The target is the sulfurtransferase TUM1 from Saccharomyces cerevisiae.

Target sequence: MPLFDLISPKAFVKLVASEKVHRIVPVDATWYLPSWKLDNKVDFLTKPRIPNSIFFDIDAISDKKSPYPHMFPTKKVFDDAMSNLGVQKDDILVVYDRVGNFSSPRCAWTLGVMGHPKVYLLNNFNQYREFKYPLDSSKVAAFSPYPKSHYESSESFQDKEIVDYEEMFQLVKSGELAKKFNAFDARSLGRFEGTEPEPRSDIPSGHIPGTQPLPYGSLLDPETKTYPEAGEAIHATLEKALKDFHCTLDPSKPTICSCGTGVSGVIIKTALELAGVPNVRLYDGSWTEWVLKSGPEWIAENRD

Starting nanobody, numbered sequentially: QVQLQESGGGLVQPGGSLRLSCAASGFTFSTYWMYWVRQAPEKGLEWVSTITSYGSETYYKDSVKGRFTVSRDNAKNTLYLQMNSLKPEDAAQYYCAAGMDDYWQFAMYRGQGTQVTVSS

Backbone model:
């Protein structure tokens, strides 16, 4: 069973019209890069949203003990957040973001890893707005229209879904990452090769030895930022991206995705899983954690 | 104090060429990704092209691929768009914009634009 399913705006509107048993809860999981100087909380409260939406704050719903941003939340942090948002286990959650398949894959994945039974990823809110489907334009004072619930996650698939730094370092040090895994980096090619700078001036560009460049934009429609929904179309998109970036994908090997800080890596993880690639995990700390913990001898540049 | 000044627009026949320039000042040009976006009358902004900070990657809207070439000269703080084989549907006000990633919609700066007119 996949941790979440893709849903088109048209299919979502039909679901809302036809679902009579379970509450459908749209989830605004908007996260903006700091450089964009936008405020996702203000945007949720003041800008049009899908009716009955809650706001899932990716920054707040994270491991509070880690010095790195967006690390996967603890059970207590997650359960408290879901309870405060009024989410119930039998809710159908439909995740979106205001950028377009940017942060919402991370949220849908987080919900699925923590065992929420029914999660959809909307493909996507930009298209939902383009098609002029219903919006709630009211200004609100709260991040949820629901009373507090008693949410308790009963399962976690973290061991199947996440690679931590210690595991990643041992795979690189032993040479096993390059030999036994498909390892992909969702960052831009220039950052991967060391020919373009990282956004943070204290972080050098380059890549984790044994990874291959698979920039996340190559797996989305460049104009709409949507995933291809037909199985043949997603396979064709993946094959083109692998060819364009000179990557290999051995379906008999497990796969690890990474990025800058663990958000955009889920974009490519989702595309790979839609294409039927099994055993895909995320290195949650990604490039930022790798560089700061490992040091310069563990940074690769160029493609070779 | 940030300024982006486009130039090089004008009237051209279908099939003709134009080269747009965008002079940047008031910020560290070489740390920014640059975009070309356009707007036809009574239409929204439409993305055309992106170039990364050092120019190592370029991206194009499908309808302009093979006809348009984006480039930059970081020593001169200037962005360029070479437009060949122009079509009537390319007629628009063209803007340069600056940001720090591939999300042109969240560009931090945008110029005043230069008009491109394509008429037979």
């Amino acid at each position: 069973m996949p941790l979440f399913d893709l849903i088109s705006p048209k299919a979502f509107v039909k679901l809302v019209a036809s679902e009579k048993v379970h509450r459908i809860v749209p989830v605004d999981a908007t996260w903006y890069l700091p450089s964009w100087k936008l405020d996702n909380k203000v945007d949720f409260l003041t800008k049009p949203r899908i009716p009955n939406s809650i706001f899932f704050d990716i920054d707040a719903i994270s491991d509070k003990k880690s010095p790195y941003p967006h690390m996967f939340p603890t059970k207590k942090v997650f359960d408290d957040a879901m309870s405060n948002l009024g989410v119930q286990k039998d809710d159908i959650l439909v995740v979106y973001d205001r950028v377009g398949n940017f942060s919402s894959p991370r949220c849908a994945w987080t919900l699925g890893v923590m065992g929420h039974p029914k999660v959809y990823l909307l493909n996507n809110f930009n298209q939902y707005r383009e098609f002029k489907y219903p919006l709630d334009s009211s200004k609100v004072a709260a991040f949820s229209p629901y009373p507090k619930s008693h949410y308790e996650s009963s399962e976690s698939f973290q061991d199947k879904e996440i690679v931590d730094y210690e595991e990643m370092f041992q795979l690189v040090k032993s040479g096993e990452l390059a030999k036994k895994f498909n390892a992909f980096d969702a960052r831009s090619l220039g950052r991967f090769e060391g020919t373009e700078p990282e956004p943070r001036s204290d972080i050098p560009s380059g890549h984790i030895p044994g990874t291959q460049p698979l920039p996340y934009g190559s797996l989305l429609d460049p104009e709409t930022k949507t995933y291809p929904e037909a199985g043949e179309a997603i396979h064709a998109t993946l094959e083109k991206a692998l060819k364009d970036f000179h990557c290999t994908l051995d379906p008999s090997k497990p796969t690890i995705c990474s990025c800058g800080t663990g958000v955009s890596g889920v974009i490519i993880k989702t595309a790979l899983e839609l294409a039927g690639v099994p055993n895909v995990r995320l290195y949650d700390g990604s490039w930022t954690e790798w560089v700061l913990k490992s040091g310069p001898e563990w940074i690769a540049e160029n493609r070779d | 104090q940030v300024q982006l000044q486009e130039s090089g627009g004008g009237l051209v026949q279908p099939g003709g060429s134009l080269r747009l320039s965008c002079a940047a000042s008031g910020f560290t040009f070489s740390t920014y990704w640059m975009y070309w976006v356009r707007q036809a009358p009574e239409k929204g902004l439409e993305w055309v092209s992106t170039i990364t900070s050092y120019g190592s990657e370029t991206y194009y809207k499908d309808s302009v691929k093979g006809r348009f070439t984006v480039s930059r000269d970081n020593a001169k703080n200037t962005l360029y768009l070479q437009m060949n084989s122009l079509k009537p549907e390319d007629a628009a006000q063209y803007y340069c914009a600056a940001g720090m990633d591939d999300y042109w919609q969240f560009a931090m700066y945008r110029g005043q634009g230069t008009q491109v007119t394509v008429s037979s």

All structures and binding effects here are computed rather than measured, and they may be mistaken.

Problem: How would asparagine in place of Thr52, in the binder's CDR2, change the interaction with the target?

Solution: It is predicted to weaken it greatly. Thr52 rests against the target's Glu196 and hydrogen-bonds to it. Asparagine can form hydrogen bonds too, but this candidate has no reliable binding pose. The starting design remains the baseline.

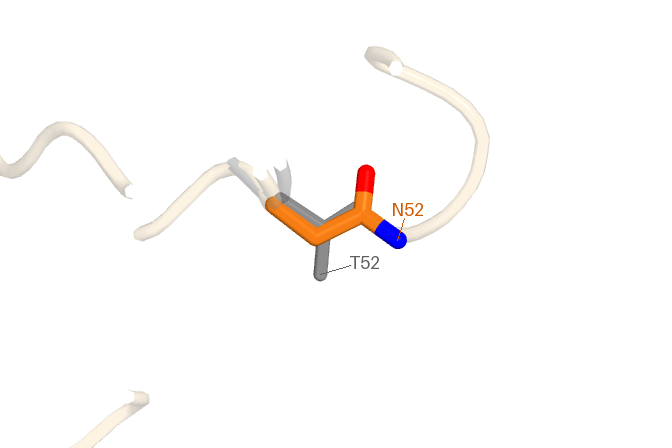
Asparagine (new, orange) in place of Thr52 (old, gray), with the old binder laid onto the new pose and blue reserved for target residues wherever drawn. In every panel, a dashed line is a polar contact in that particular model; only those that persist from model to model count as bonds in the text.

Problem: Is histidine in place of Thr52 likely to strengthen binding?

Solution: No, predicted binding is far weaker. Again the binder cannot be placed with confidence. A ring may be too bulky for the spot threonine occupies beside the target's Glu196.

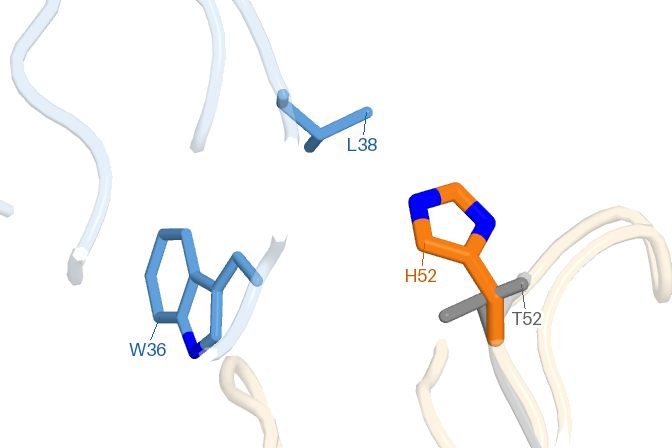
Histidine in place of Thr52, with target Trp36 and Leu38 and the old binder overlaid on the new pose.

Problem: What is the verdict on serine in place of Thr52: a help, a hindrance, or neither?

Solution: A large predicted help, and the new baseline. Serine only grazes the target's Glu196, giving up threonine's hydrogen bond, and the pose shifts. The binder's Ser53 and Ser56 lose backbone hydrogen bonds to Glu196, but its framework Trp47 now meets target Pro222 and Glu223, and its Glu57 reaches target Pro215. Shedding a methyl group may let the whole binder settle more favorably.

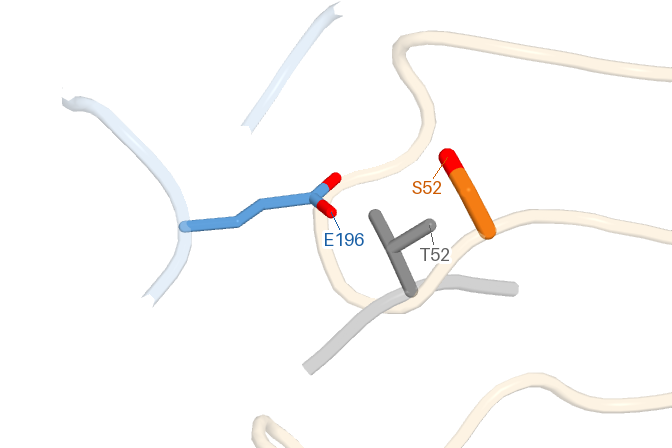
Serine in place of Thr52, with target Glu196.

Problem: How would proline in place of Ser52 affect the interaction?

Solution: It is expected to weaken it sharply. Serine's light touch on target Glu196 gives way to an uncertain pose. Proline restricts the backbone and lacks an amide hydrogen, so it may distort CDR2. Serine stays.

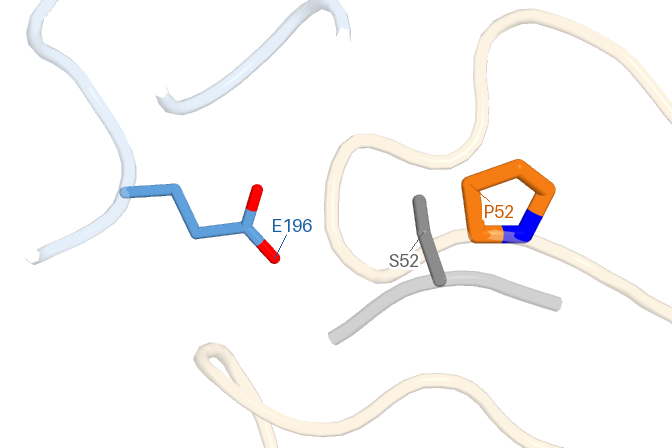
Proline in place of Ser52, with target Glu196.

Problem: Is phenylalanine in place of Tyr103, in CDR3, likely to improve binding?

Solution: No, the prediction is that it probably weakens it. Both rings lie against the target's Trp36, Val99, Phe102, Tyr216 and Lys225, so local contacts don't explain why the hydroxyl would matter. Tyrosine is kept.

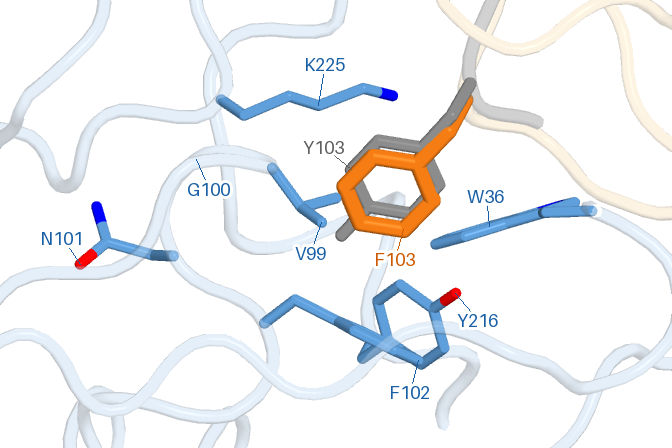
Phenylalanine in place of Tyr103, with target residues including Trp36, Val99, Phe102, Tyr216 and Lys225.

Problem: Would tryptophan in place of Met100, in CDR3, help, hinder, or do neither?

Solution: It hinders modelled binding and is dropped. Tryptophan keeps methionine's contact with target Ser35 and adds Trp36. Elsewhere, though, the binder's Trp33 and Glu57 lose their packing against target Ser188 and Leu189, respectively. Accommodating the large ring may cost contacts across the interface.

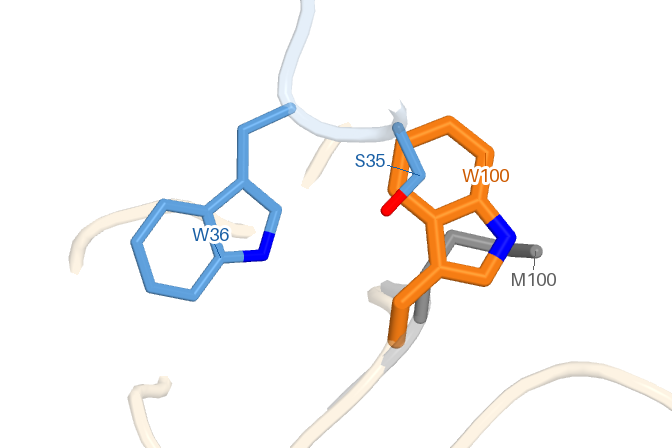
Tryptophan in place of Met100, with target Ser35 and Trp36.

Problem: How would glutamine in place of Met100 and valine in place of Asp101, both in CDR3, change the interaction?

Solution: They are predicted to weaken it, so the baseline holds. Glutamine touches target Trp36 as well as Ser35. Valine keeps aspartate's contacts with target Leu33 and Trp36, but its hydrocarbon side chain cannot hydrogen-bond to Trp36. That loss may matter, though neither edit is tested alone.

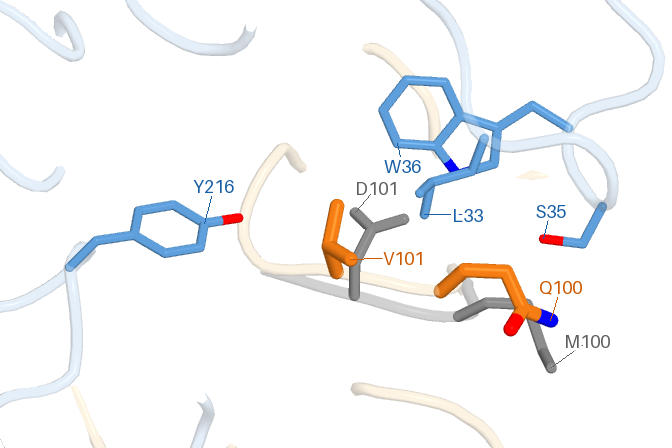
Glutamine in place of Met100 and valine in place of Asp101, with target Leu33, Ser35, Trp36 and Tyr216.

Problem: Are serine in place of Tyr54, in CDR2, and phenylalanine in place of Met100 likely to strengthen binding?

Solution: Yes, slightly, according to the prediction, and both join the baseline. Where tyrosine simply leans on target Glu196, serine adds hydrogen bonds from its backbone and its hydroxyl, good partners for a carboxylate. Phenylalanine touches target Ser35 as methionine does. The new bonds are a plausible explanation, but the gain belongs to the pair.

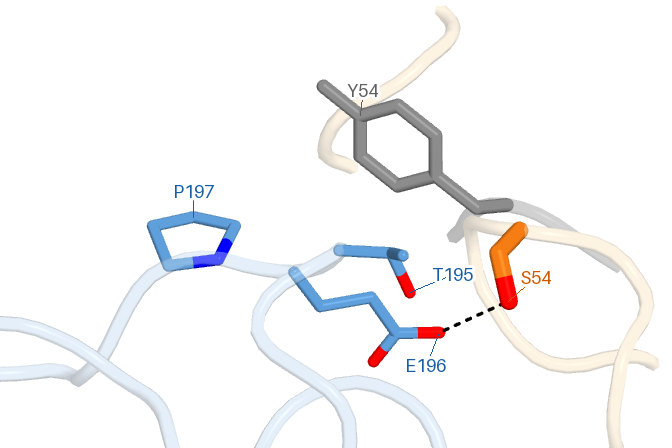
Serine in place of Tyr54, with target Thr195, Glu196 and Pro197.

Problem: Is glutamine in place of Glu57, in CDR2, a help, a hindrance, or neither?

Solution: A major predicted hindrance. Glutamate fits against target Ser188, Pro215 and Phe245 and hydrogen-bonds to the backbone of Leu189. With glutamine, no dependable pose emerges. The two are nearly the same size, which suggests that this site needs the carboxylate, a stronger hydrogen-bond acceptor. Glutamate stays.

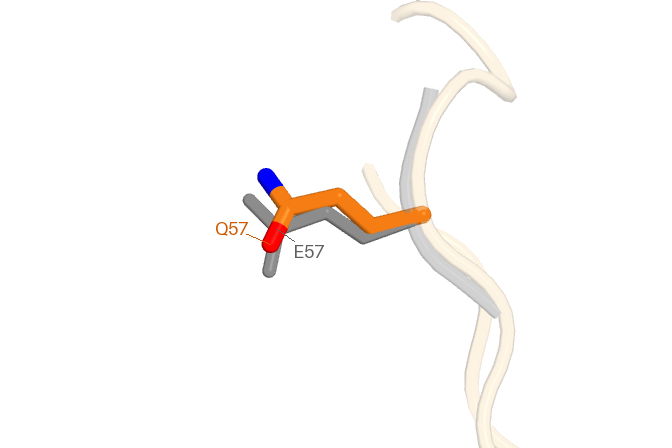
Glutamine in place of Glu57, with the old binder overlaid on the new pose.

Problem: How would arginine in place of Ser53, in CDR2, and aspartate in place of Met108, in CDR3, alter the interaction?

Solution: They are expected to weaken it severely, and neither is kept. In the baseline, Ser53 hydrogen-bonds to target Glu196, while Met108 has no consistent partner. The candidate's placement is uncertain. Arginine may crowd CDR2 despite its complementary charge, but the two effects cannot be separated.

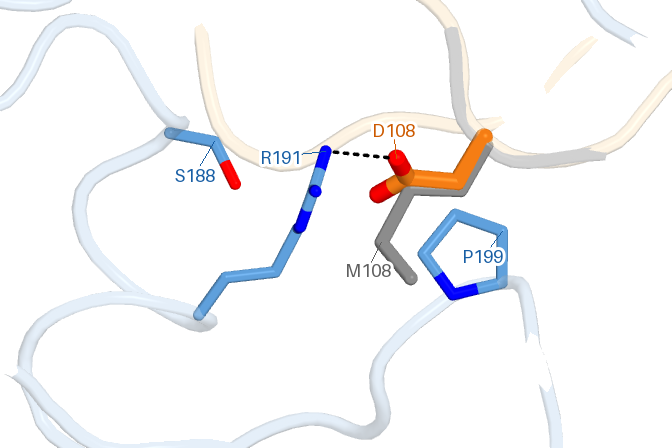
Aspartate in place of Met108, with target Ser188, Arg191 and Pro199 and the old binder superimposed on the new pose.

Problem: Are arginine in place of Ser54 and valine in place of CDR3's Phe106 likely to tighten binding?

Solution: No, computed binding is weaker, and the baseline stands. Arginine keeps the backbone hydrogen bond to target Glu196 but trades serine's side-chain bond for one to the backbone of target Thr195. Valine still touches target Trp36 and Leu38 but, being smaller than phenylalanine, misses Val99. Either edit could be responsible.

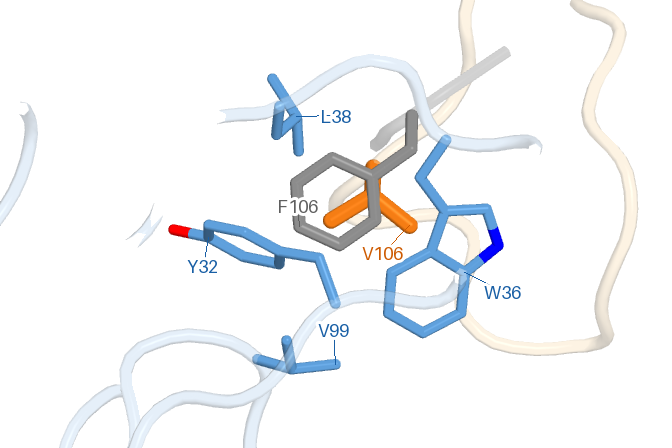
Valine in place of Phe106, with target Tyr32, Trp36, Leu38 and Val99.

Problem: What is the verdict on glutamate in place of both Asp101 and Met108: help, hindrance, or neither?

Solution: A large help to predicted binding, and both edits carry forward. Glu101 gives up aspartate's contacts with target Trp36, instead touching Leu33, forming a salt bridge with Arg191 and hydrogen-bonding to Tyr216. Glu108 pairs with target Lys37, where methionine has no steady partner. The binder's Phe100 also gains a backbone hydrogen bond to target Trp36. Glutamate's reach seems to suit these positive charges, though each edit's share is unknown.

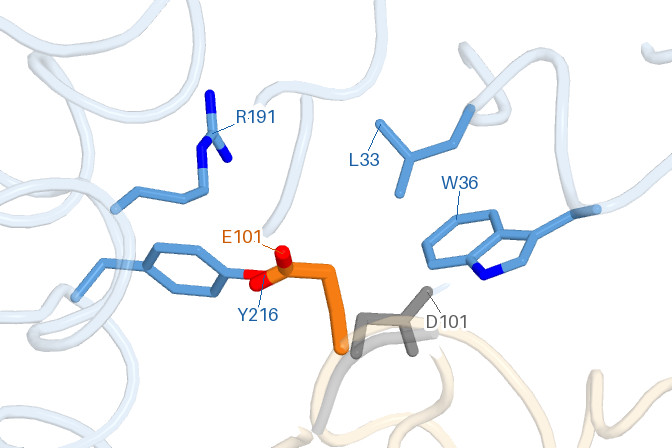
Glutamate in place of Asp101, with target Leu33, Trp36, Arg191 and Tyr216.

Problem: How would glutamate in place of Tyr59, in CDR2, change the interaction?

Solution: It is predicted to weaken it greatly, so tyrosine stays. The ring lies against target Gly217 and Pro222, and with glutamate there is no convincing pose. The edit removes a broad packing surface and may bring negative charge too near the target's Asp221 and Glu223.

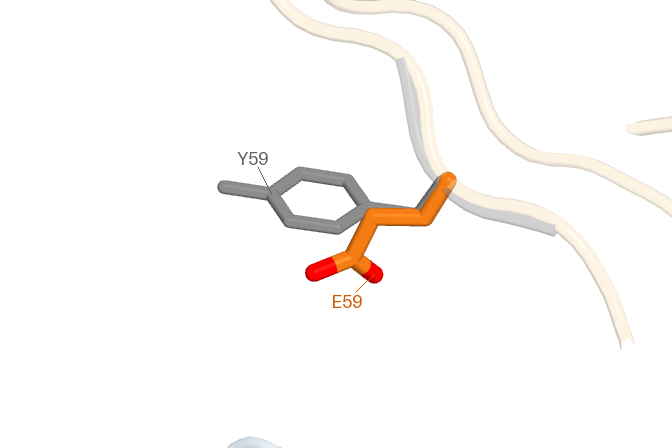
Glutamate in place of Tyr59, with the old binder overlaid on the new pose.

Problem: Are tyrosine in place of Phe100 and methionine in place of Tyr103 likely to strengthen binding?

Solution: No, modelled binding is far weaker. Tyr100 touches target Leu33, Trp36 and Pro199 and hydrogen-bonds to Arg191, but lacks phenylalanine's contact with Ser35 and backbone bond to Trp36. Met103 keeps tyrosine's partners except target Lys225. The binder's Glu101 also loses its hold on target Leu33 and Tyr216, suggesting that the pair disturbs CDR3's fit. Neither is kept.

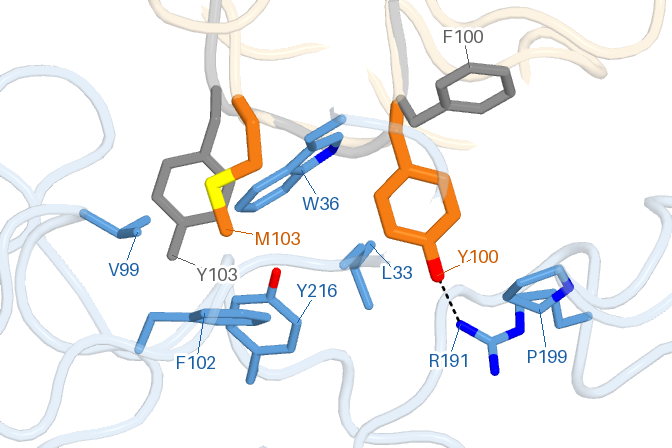
Tyrosine in place of Phe100 and methionine in place of Tyr103, with target residues including Leu33, Trp36, Arg191 and Tyr216.

The best candidate overall, predicted to bind far better than the start, carries Ser52, Ser54, Phe100, Glu101 and Glu108.

Final sequence: QVQLQESGGGLVQPGGSLRLSCAASGFTFSTYWMYWVRQAPEKGLEWVSTISSSGSETYYKDSVKGRFTVSRDNAKNTLYLQMNSLKPEDAAQYYCAAGFEDYWQFAEYRGQGTQVTVSS

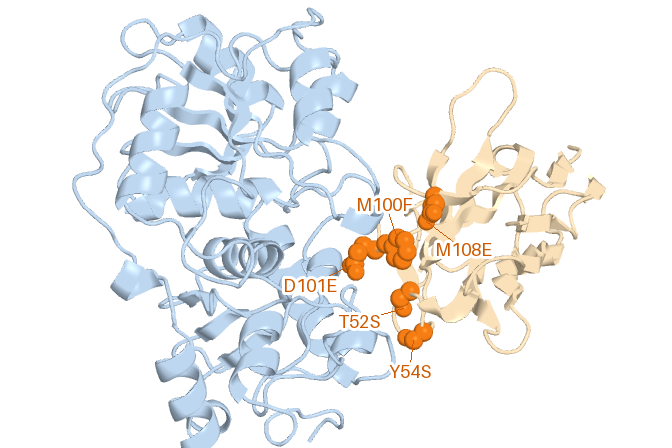
The whole final complex, with the target pale blue, the binder pale orange and the side chains that differ from the start as orange spheres.

Against TUM1, the predictions favor small polar side chains around the target's Glu196: serine at binder position 52, apparently for fit, and serines at 53 and 54 to donate hydrogen bonds. Further along CDR2, they favor glutamate at 57 against the backbone of target Leu189, and tyrosine at 59, which joins framework Trp47 in covering target Pro222.

In CDR3, they favor aromatic rings at 103 and 106 against the hydrophobic patch around target Trp36 and Val99. On the evidence of paired edits, they also favor phenylalanine at 100 and glutamates at 101 and 108, the latter two reaching target Arg191 and Lys37. They argue against larger residues or proline at 52, removing the charge at 57, adding an acid at 59 and placing tryptophan at 100, and, less certainly, against giving up the CDR3 rings or the hydroxyl of Tyr103.